# Antibody variants against a Paracoccus DUF4174 domain-containing protein

Target sequence: MTRKTMTTLGAIVAALPAAAGELPVTPLTDALLQDLRWQARPVVILGLPDRVRDQIAAFQAASSALADREVVLLTDGPDAARLRDGSDLQVLLIGKDGGVKMSEAGMVDPDRIIGLIDAMPMRRRETR

Starting antibody Fv, numbered sequentially along each chain: VH: QVQLVESGGGVVQPGGSLRLSCAASGFTSSSAFDHWVRQVPGKGLEWVAIIKYDGSGEYYADSVQGRFTISRDNSKKTLFLRMNSLRAEDTAVYYCAKALSSTQGFAYWGQGTLVTVSS VL: DIQMTQSPSTLSASVGDRVTITCRASQGIINGLAWYQQKPGKAPKLLIYKASTLQSGVPSRFSGSGSGTEFTLTITSLQPEDFATYYCQQYYVGITFGQGTKVEIK

A model of the two together, with the target as the first chain:
Amino acid sequence: MTRKTMTTLGAIVAALPAAAGELPVTPLTDALLQDLRWQARPVVILGLPDRVRDQIAAFQAASSALADREVVLLTDGPDAARLRDGSDLQVLLIGKDGGVKMSEAGMVDPDRIIGLIDAMPMRRRETR
Amino acid sequence: QVQLVESGGGVVQPGGSLRLSCAASGFTSSSAFDHWVRQVPGKGLEWVAIIKYDGSGEYYADSVQGRFTISRDNSKKTLFLRMNSLRAEDTAVYYCAKALSSTQGFAYWGQGTLVTVSS
Amino acid sequence: DIQMTQSPSTLSASVGDRVTITCRASQGIINGLAWYQQKPGKAPKLLIYKASTLQSGVPSRFSGSGSGTEFTLTITSLQPEDFATYYCQQYYVGITFGQGTKVEIK
């Protein structure tokens, strides 16, 4: 008996370390967020399409560093409404425990995400 | 089929250390996560720590962060909790527990081992 | 942290009764909720996960319902072995348990 949700999570994680390519971007669902708990750090990008596209491009330029930190990029999807703050561009960082660690309006530099993750106790244990 | 057996509990002074063990036996399951959960006698349950089956990550409740270390030895199918700088509020029955996925509850529990921190 | 509040704290019931226990989350947890039964001196036993999915081997008289912030465990015909303490647990953000509901013989 196989579980279809584990295939989605496994594909995201497996692609990151082996391919060294651009991080994929997946529409947000509540099921996906629940499956990612303890597995990855979702970065959720919401807002106007052109603003979201520019933000995704910035994060994809840092794909290797974000993939090393188990970041998964999520965009607007069926369940995103409950996360919105109403801004033209919003970026959220969700920790492995499922808690929102950052929610900012406007463009976010990838180094900000990297710095937040590197300060987390969970991340320091991962690099041991 | 999985049986979990904790050991290593006892009485210790404040500031002391203990190491708890949890031996797993039975069919190898696809358990994705191992946990420690504690319960003050006569009180409710408090989650303590999680470790992934492959050792790729370990995480703690704020109340124990920096003092407790969860680890596992996959060759012996044994889960550990090293507890340092123990405080009176750490007095509890400690259970090991297993979740099969991040979308399920704790399907398997041991019998618990009592830790008493008392001067 | 997401606080989980159960009600009632204690419930007196007779064999055959329908028993309902509620659990309220301080924030929305969608369906990231489990229910456990615990008897004195024993470990908790998983009854329900994903708010309404019955764990294998659990009698069908147990059911769970709810989503978001309000959840219910129902026992449709209480049996002698069902006198126990029941806990809800969220696993949506971190992991936290309700304070428990003791179901006692009337």

All structures and binding changes described here were computed, and none was measured.

## Heavy-chain E to D at position 58, light-chain Y to E at position 92

Heavy-chain E58, in CDR-H2, packed against target R125 and formed a salt bridge with it. Light-chain Y92, in CDR-L3, lay against target Q34 and hydrogen-bonded to R82. Swapping both improved predicted binding, and the variant became the template for subsequent swaps. D58 kept the salt bridge, while E92 traded the tyrosine's contacts for a hydrogen bond from its backbone to target R37. Added negative charge may have suited these nearby arginines, but neither swap was tested alone.

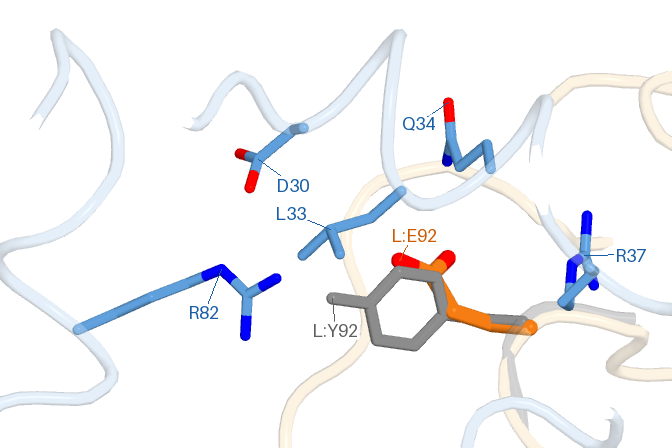
Light-chain Y to E at position 92 near target Q34, R37 and R82, with the old side chain gray, the new one orange and target residues blue. Each close-up shows one of several predicted models, with close polar atoms joined by dashes; the description keeps to bonds found in a majority of the models.

## Light-chain Y to T at position 91

Y91, in CDR-L3, hydrogen-bonded to target R37 through its backbone. The variant ranked worse and was dropped. T91 kept that bond, and heavy-chain S102 gained packing against R37, so the contacts did not explain the loss.

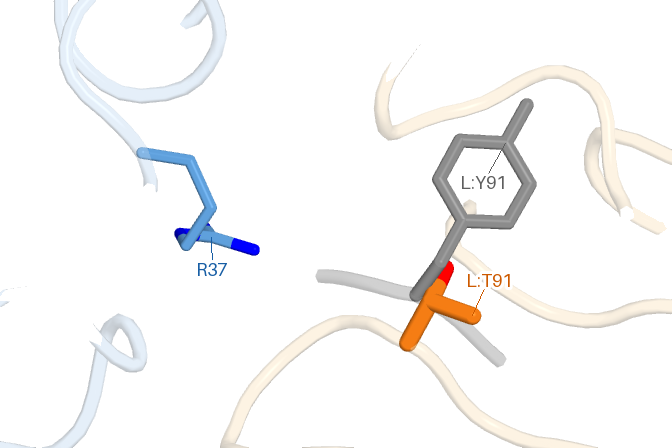
Light-chain Y to T at position 91, beside target R37.

## Heavy-chain F to R at position 33 and Y to H at position 59

F33, in CDR-H1, rested against target W38. Y59, in CDR-H2, touched target W38, K96 and M122 and hydrogen-bonded to K96. Predicted binding was sharply reduced, and the template stayed. The variant could not be placed reliably on the target. More polar side chains probably made poorer partners for the tryptophan, though either swap could have been responsible.

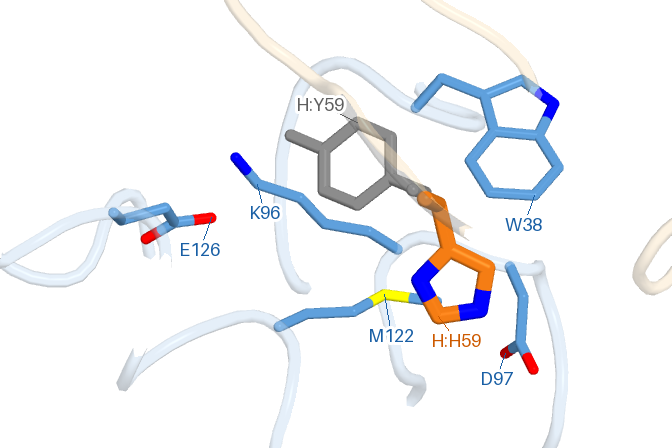
Heavy-chain Y to H at position 59, overlaid on the earlier pose near target W38, K96 and M122.

## Heavy-chain I to W at position 50, light-chain E to L at position 92

Heavy-chain I50, in CDR-H2, packed against target W38, and the backbone of light-chain E92 bonded to target R37. The pair ranked far worse and was discarded. No dependable pose emerged. A bulky indole may have crowded W38, or removing the acid near R37 may have been costly.

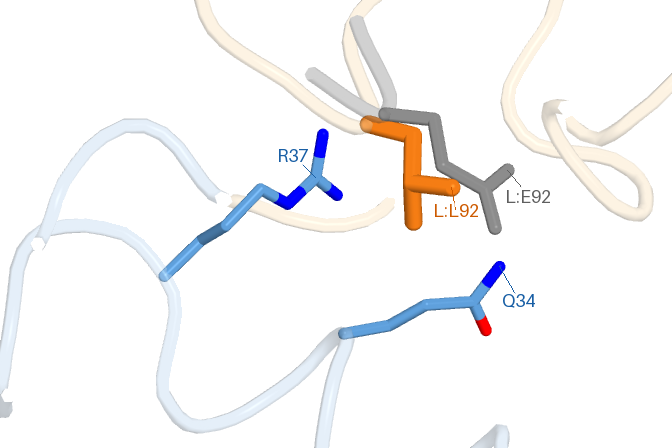
Light-chain E to L at position 92, overlaid on the earlier pose beside target Q34 and R37.

## Light-chain G to D at position 94

G94, in CDR-L3, made a backbone-to-backbone hydrogen bond with target D97. The swap brought a large predicted loss and was not kept. The binding geometry became uncertain. Such a close backbone approach may have left little room for a side chain, and an acid beside D97 could have added repulsion.

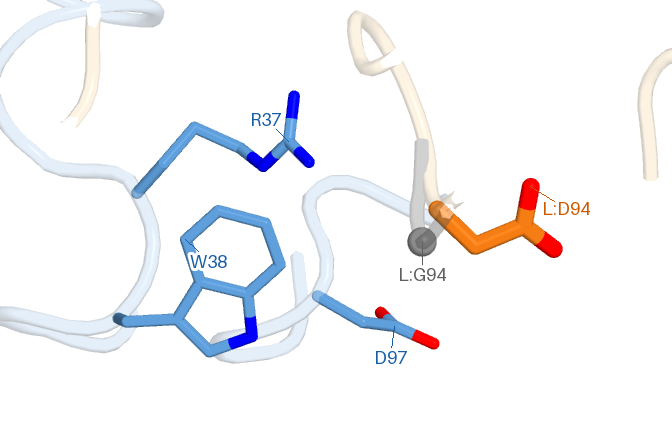
Light-chain G to D at position 94, near target R37, W38 and D97.

## Heavy-chain S to N at position 102

S102, in CDR-H3, hydrogen-bonded to the backbone of target Q34 and, through its own backbone, to R37. The variant was predicted to bind better and became the template. N102 kept the latter bond, packed against R37 and bonded to the backbones of target D35 and R37. Its longer amide, both a donor and an acceptor, probably matched this stretch of backbone better than a hydroxyl did.

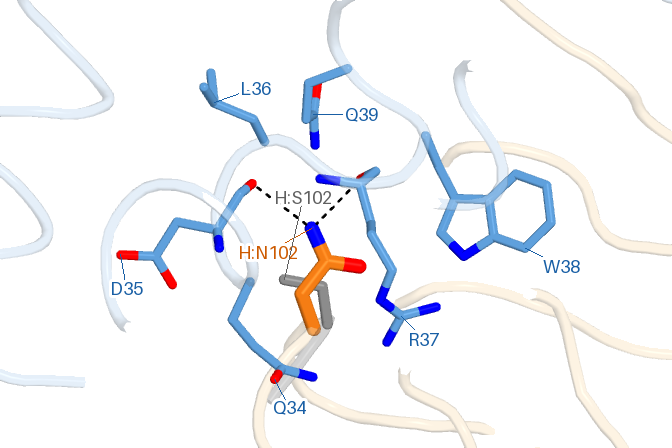
Heavy-chain S to N at position 102, along target Q34 through Q39.

## Light-chain G to Y at position 94

In the template, G94 still paired its backbone with that of target D97. With tyrosine there, the variant ranked far worse and was set aside. Its pose was unresolved, as with aspartate. Since tyrosine is neutral, limited space or a need for glycine's flexibility seemed likelier than charge alone.

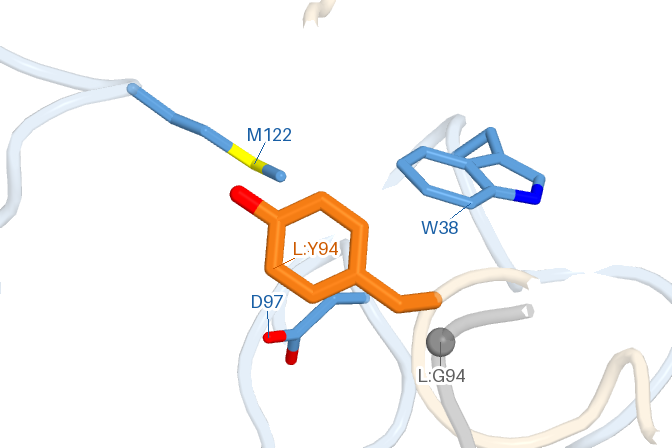
Light-chain G to Y at position 94, near target W38, D97 and M122.

## Heavy-chain K to Y at position 52

K52, in CDR-H2, hydrogen-bonded to target Q39. Predicted binding fell steeply, so the lysine stayed. No trustworthy pose was found, but a rigid ring may have been unable to fit where the slender, flexible lysine reached Q39.

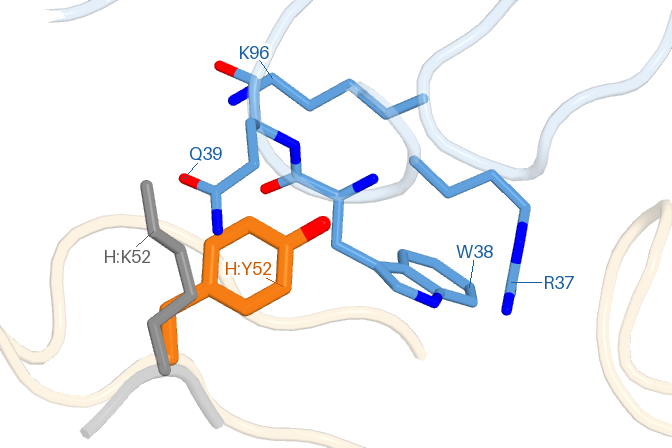
Heavy-chain K to Y at position 52, overlaid on the earlier pose near target W38, Q39 and K96.

## Light-chain G to L at position 94 and I to L at position 95

G94 held the backbone bond to target D97, and its neighbor I95 packed against target W38. This variant ranked far worse and was dropped. L94 kept that bond, packed against D97 and added a backbone bond to target R37, while L95 still touched W38. Heavy-chain N102 gained contact with target Q34 but lost the bond from its own backbone to R37. These contacts hardly explained so large a loss. Strain on replacing glycine would fit all the results at position 94, although L95 may have contributed.

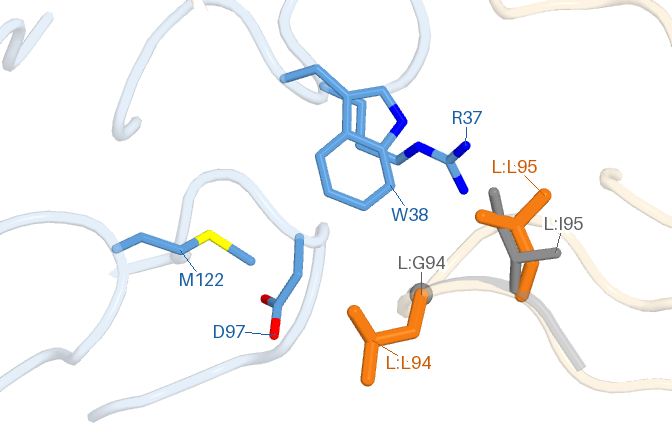
Light-chain G to L at position 94 and I to L at position 95, near target R37, W38 and D97.

## Heavy-chain N to S at position 102, light-chain G to S at position 32

Heavy-chain N102 bonded to the backbones of target D35 and R37, while light-chain G32, in CDR-L1, only grazed target Q34. Predicted binding was reduced, and the template stood. Both serines bonded to Q34, but the pose moved. Light-chain E92 gained a salt bridge with target R37, while Y91 lost its bond to it. Heavy-chain K52 left target Q39 and approached the like-charged K96. Reversing the earlier asparagine gain probably contributed, but the effect of S32 could not be separated.

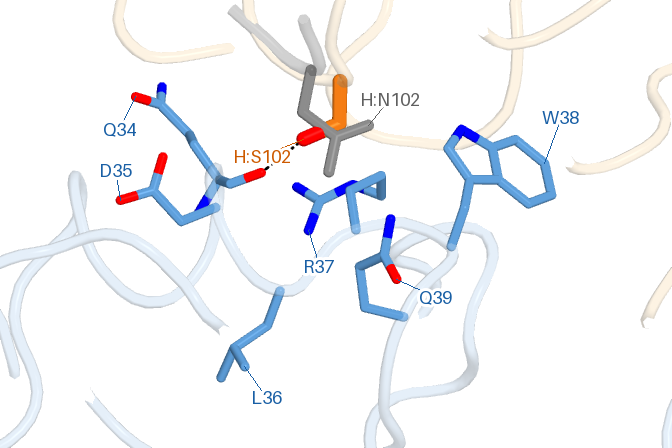
Heavy-chain N to S at position 102, along target Q34 through Q39.

## Light-chain G to W at position 32

With no side chain, G32 made only glancing contact with target Q34. Tryptophan gave a predicted gain, and this variant became the template. W32 packed against target A31 and Q34, light-chain Y91 gained a backbone bond to Q34, and heavy-chain F33 met target Q39. Covering more of the helix apparently outweighed losing the bonds from heavy-chain K52 to Q39 and from the backbone of N102 to target R37.

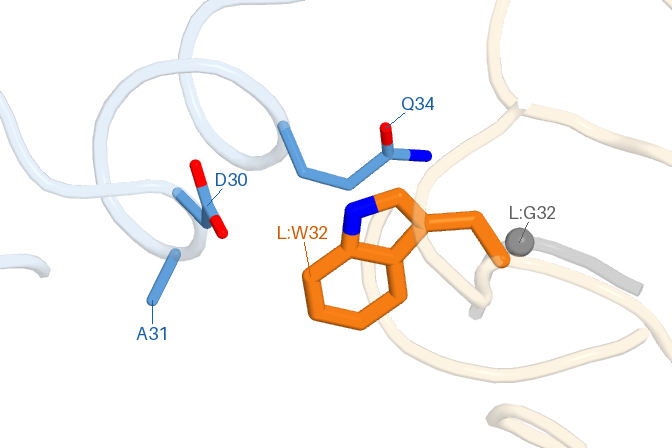
Light-chain G to W at position 32, beside target D30, A31 and Q34.

## Heavy-chain Y to T at position 53 and N to D at position 102

Y53, in CDR-H2, had no lasting target contact, whereas N102 packed against target D35 and R37 and bonded to their backbones. The variant was predicted to bind far worse and was discarded. T53 made no stable contact either. D102 lost those interactions and placed its negative charge near D35, and light-chain I95 lost contact with target W38. Repulsion and the missing amide donor were plausible causes, though an indirect effect of T53 remained possible.

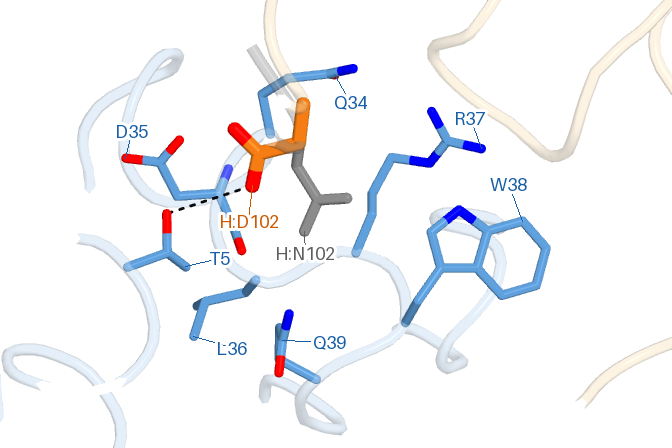
Heavy-chain N to D at position 102, near target Q34, D35 and R37.

## Heavy-chain Y to F at position 59, light-chain I to N at position 30

Heavy-chain Y59 touched target W38, M122 and K96, hydrogen-bonding to the last. Light-chain I30, in CDR-L1, lay against target D30 and R82. The swaps caused a large predicted loss and were not carried forward. In a shifted pose, F59 kept W38 and M122 but lost K96, while N30 bonded to D30 but lost R82. Either the tyrosine hydroxyl or the isoleucine's packing may have helped hold the antibody in place.

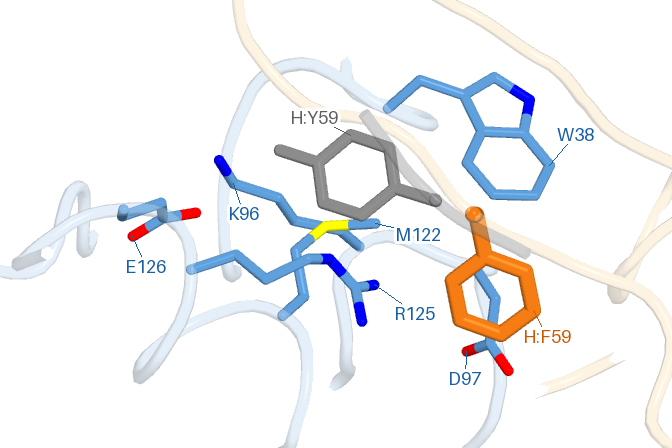
Heavy-chain Y to F at position 59, near target W38, K96 and M122.

## Light-chain W to L at position 32 and I to P at position 95

W32 covered target A31 and Q34, and I95 rested on target W38. The variant ranked worse, leaving the template in place. L32 touched Q34 but not A31, and P95 scarcely reached W38. Reduced packing at either site could have caused the loss, despite new contacts from heavy-chain F33 to W38 and light-chain N31 to Q34.

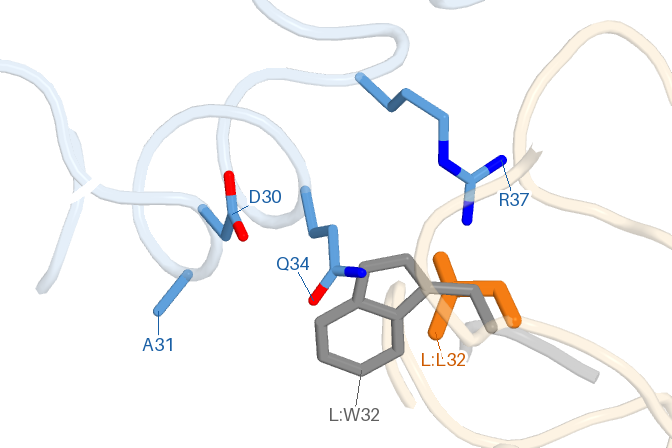
Light-chain W to L at position 32, near target A31, Q34 and R37.

## Heavy-chain S to F at position 29 and T to R at position 103

S29, in CDR-H1, made no persistent target contact, and T103, in CDR-H3, packed against target Q34. Predicted binding improved, and both swaps entered the template. F29 also lacked steady contact, but R103 formed a salt bridge with target D35. Heavy-chain N102 engaged Q34 more closely, while light-chain W32 lost A31. The charge pair was the likelier source of the gain, although the swaps were made together.

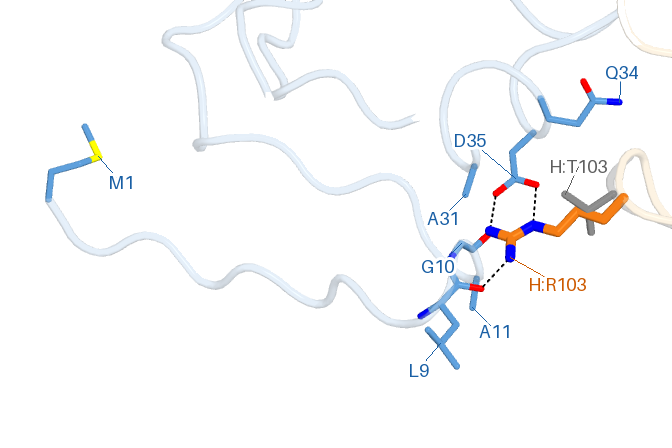
Heavy-chain T to R at position 103, near target A31, Q34 and D35.

## Heavy-chain N to K at position 102 and R to K at position 103

N102 bonded to the backbones of target Q34, D35 and R37, and R103 paired with the charge of D35. The double lysine variant ranked far worse and was dropped. K102 still bonded to the D35 and R37 backbones and touched target W38, but lost Q34. K103 only brushed D35. Positive charge alone apparently could not replace the bonding geometry of the amide, the guanidinium or both.

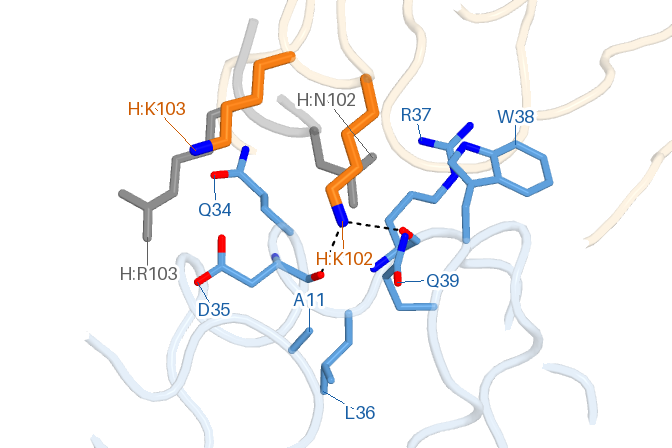
Heavy-chain N to K at position 102 and R to K at position 103, along target Q34 through Q39.

## Heavy-chain R to V at position 103

R103 supplied the salt bridge to target D35. With valine, predicted binding was reduced, so arginine stayed. V103 packed against target Q34, as threonine had, and light-chain W32 regained A31. This single swap suggested that the salt bridge was worth more than the recovered packing.

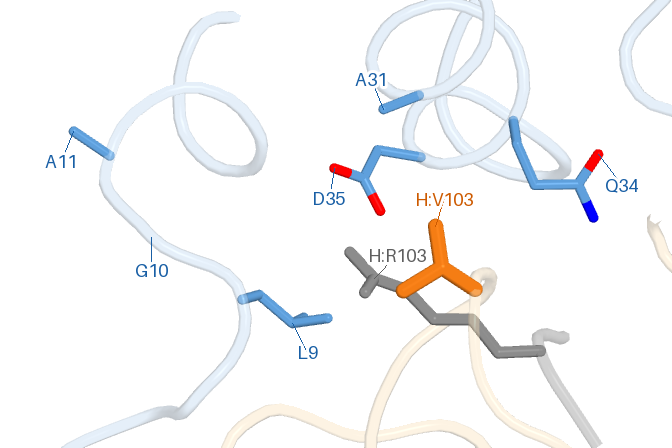
Heavy-chain R to V at position 103, near target A31, Q34 and D35.

## The resulting design

The best design ranked far better than the start and had a confidently predicted interface. It carried heavy-chain F29, D58, N102 and R103, with light-chain W32 and E92. The early salt bridge from D58 to target R125 was no longer among its contacts.

Final sequence: VH: QVQLVESGGGVVQPGGSLRLSCAASGFTFSSAFDHWVRQVPGKGLEWVAIIKYDGSGDYYADSVQGRFTISRDNSKKTLFLRMNSLRAEDTAVYYCAKALSNRQGFAYWGQGTLVTVSS VL: DIQMTQSPSTLSASVGDRVTITCRASQGIINWLAWYQQKPGKAPKLLIYKASTLQSGVPSRFSGSGSGTEFTLTITSLQPEDFATYYCQQYEVGITFGQGTKVEIK

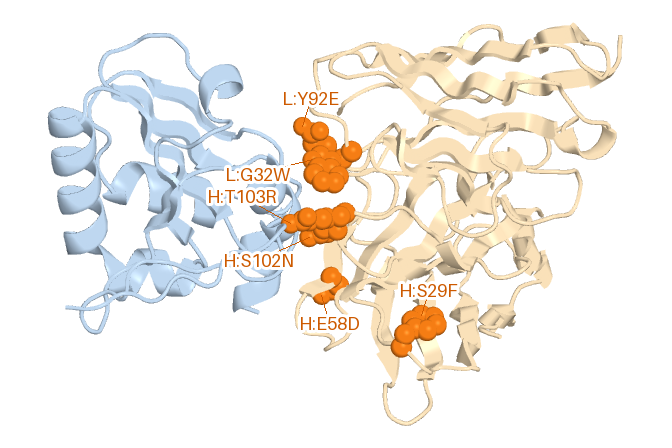
The final complex, with the target pale blue, the antibody pale orange and side chains differing from the start as orange spheres.

## What this target wants from a binder

Along target Q34 to R37, the predictions favored a neutral amide at heavy-chain 102 to bond with the backbone, arginine at heavy-chain 103 to pair with D35, and a broad aromatic at light-chain 32 to cover Q34. Light-chain 91 and 92 bonded to R37 through their backbones, yet tyrosine was preferred to threonine at 91.

Around target W38, the predictions favored keeping the hydrophobic side chains of heavy-chain F33, I50 and Y59 and light-chain I95, with Y59 also bonding to target K96. Light-chain I30 was retained against target D30 and R82. Support for these residues came only from paired swaps. Single swaps more directly supported heavy-chain K52, which reached target Q39, and light-chain G94, which met the backbone of D97.

The modelled results argued against replacing that glycine or putting tyrosine at heavy-chain 52. More tentatively, they disfavored a charge at heavy-chain 102, and extra bulk or polarity around target W38.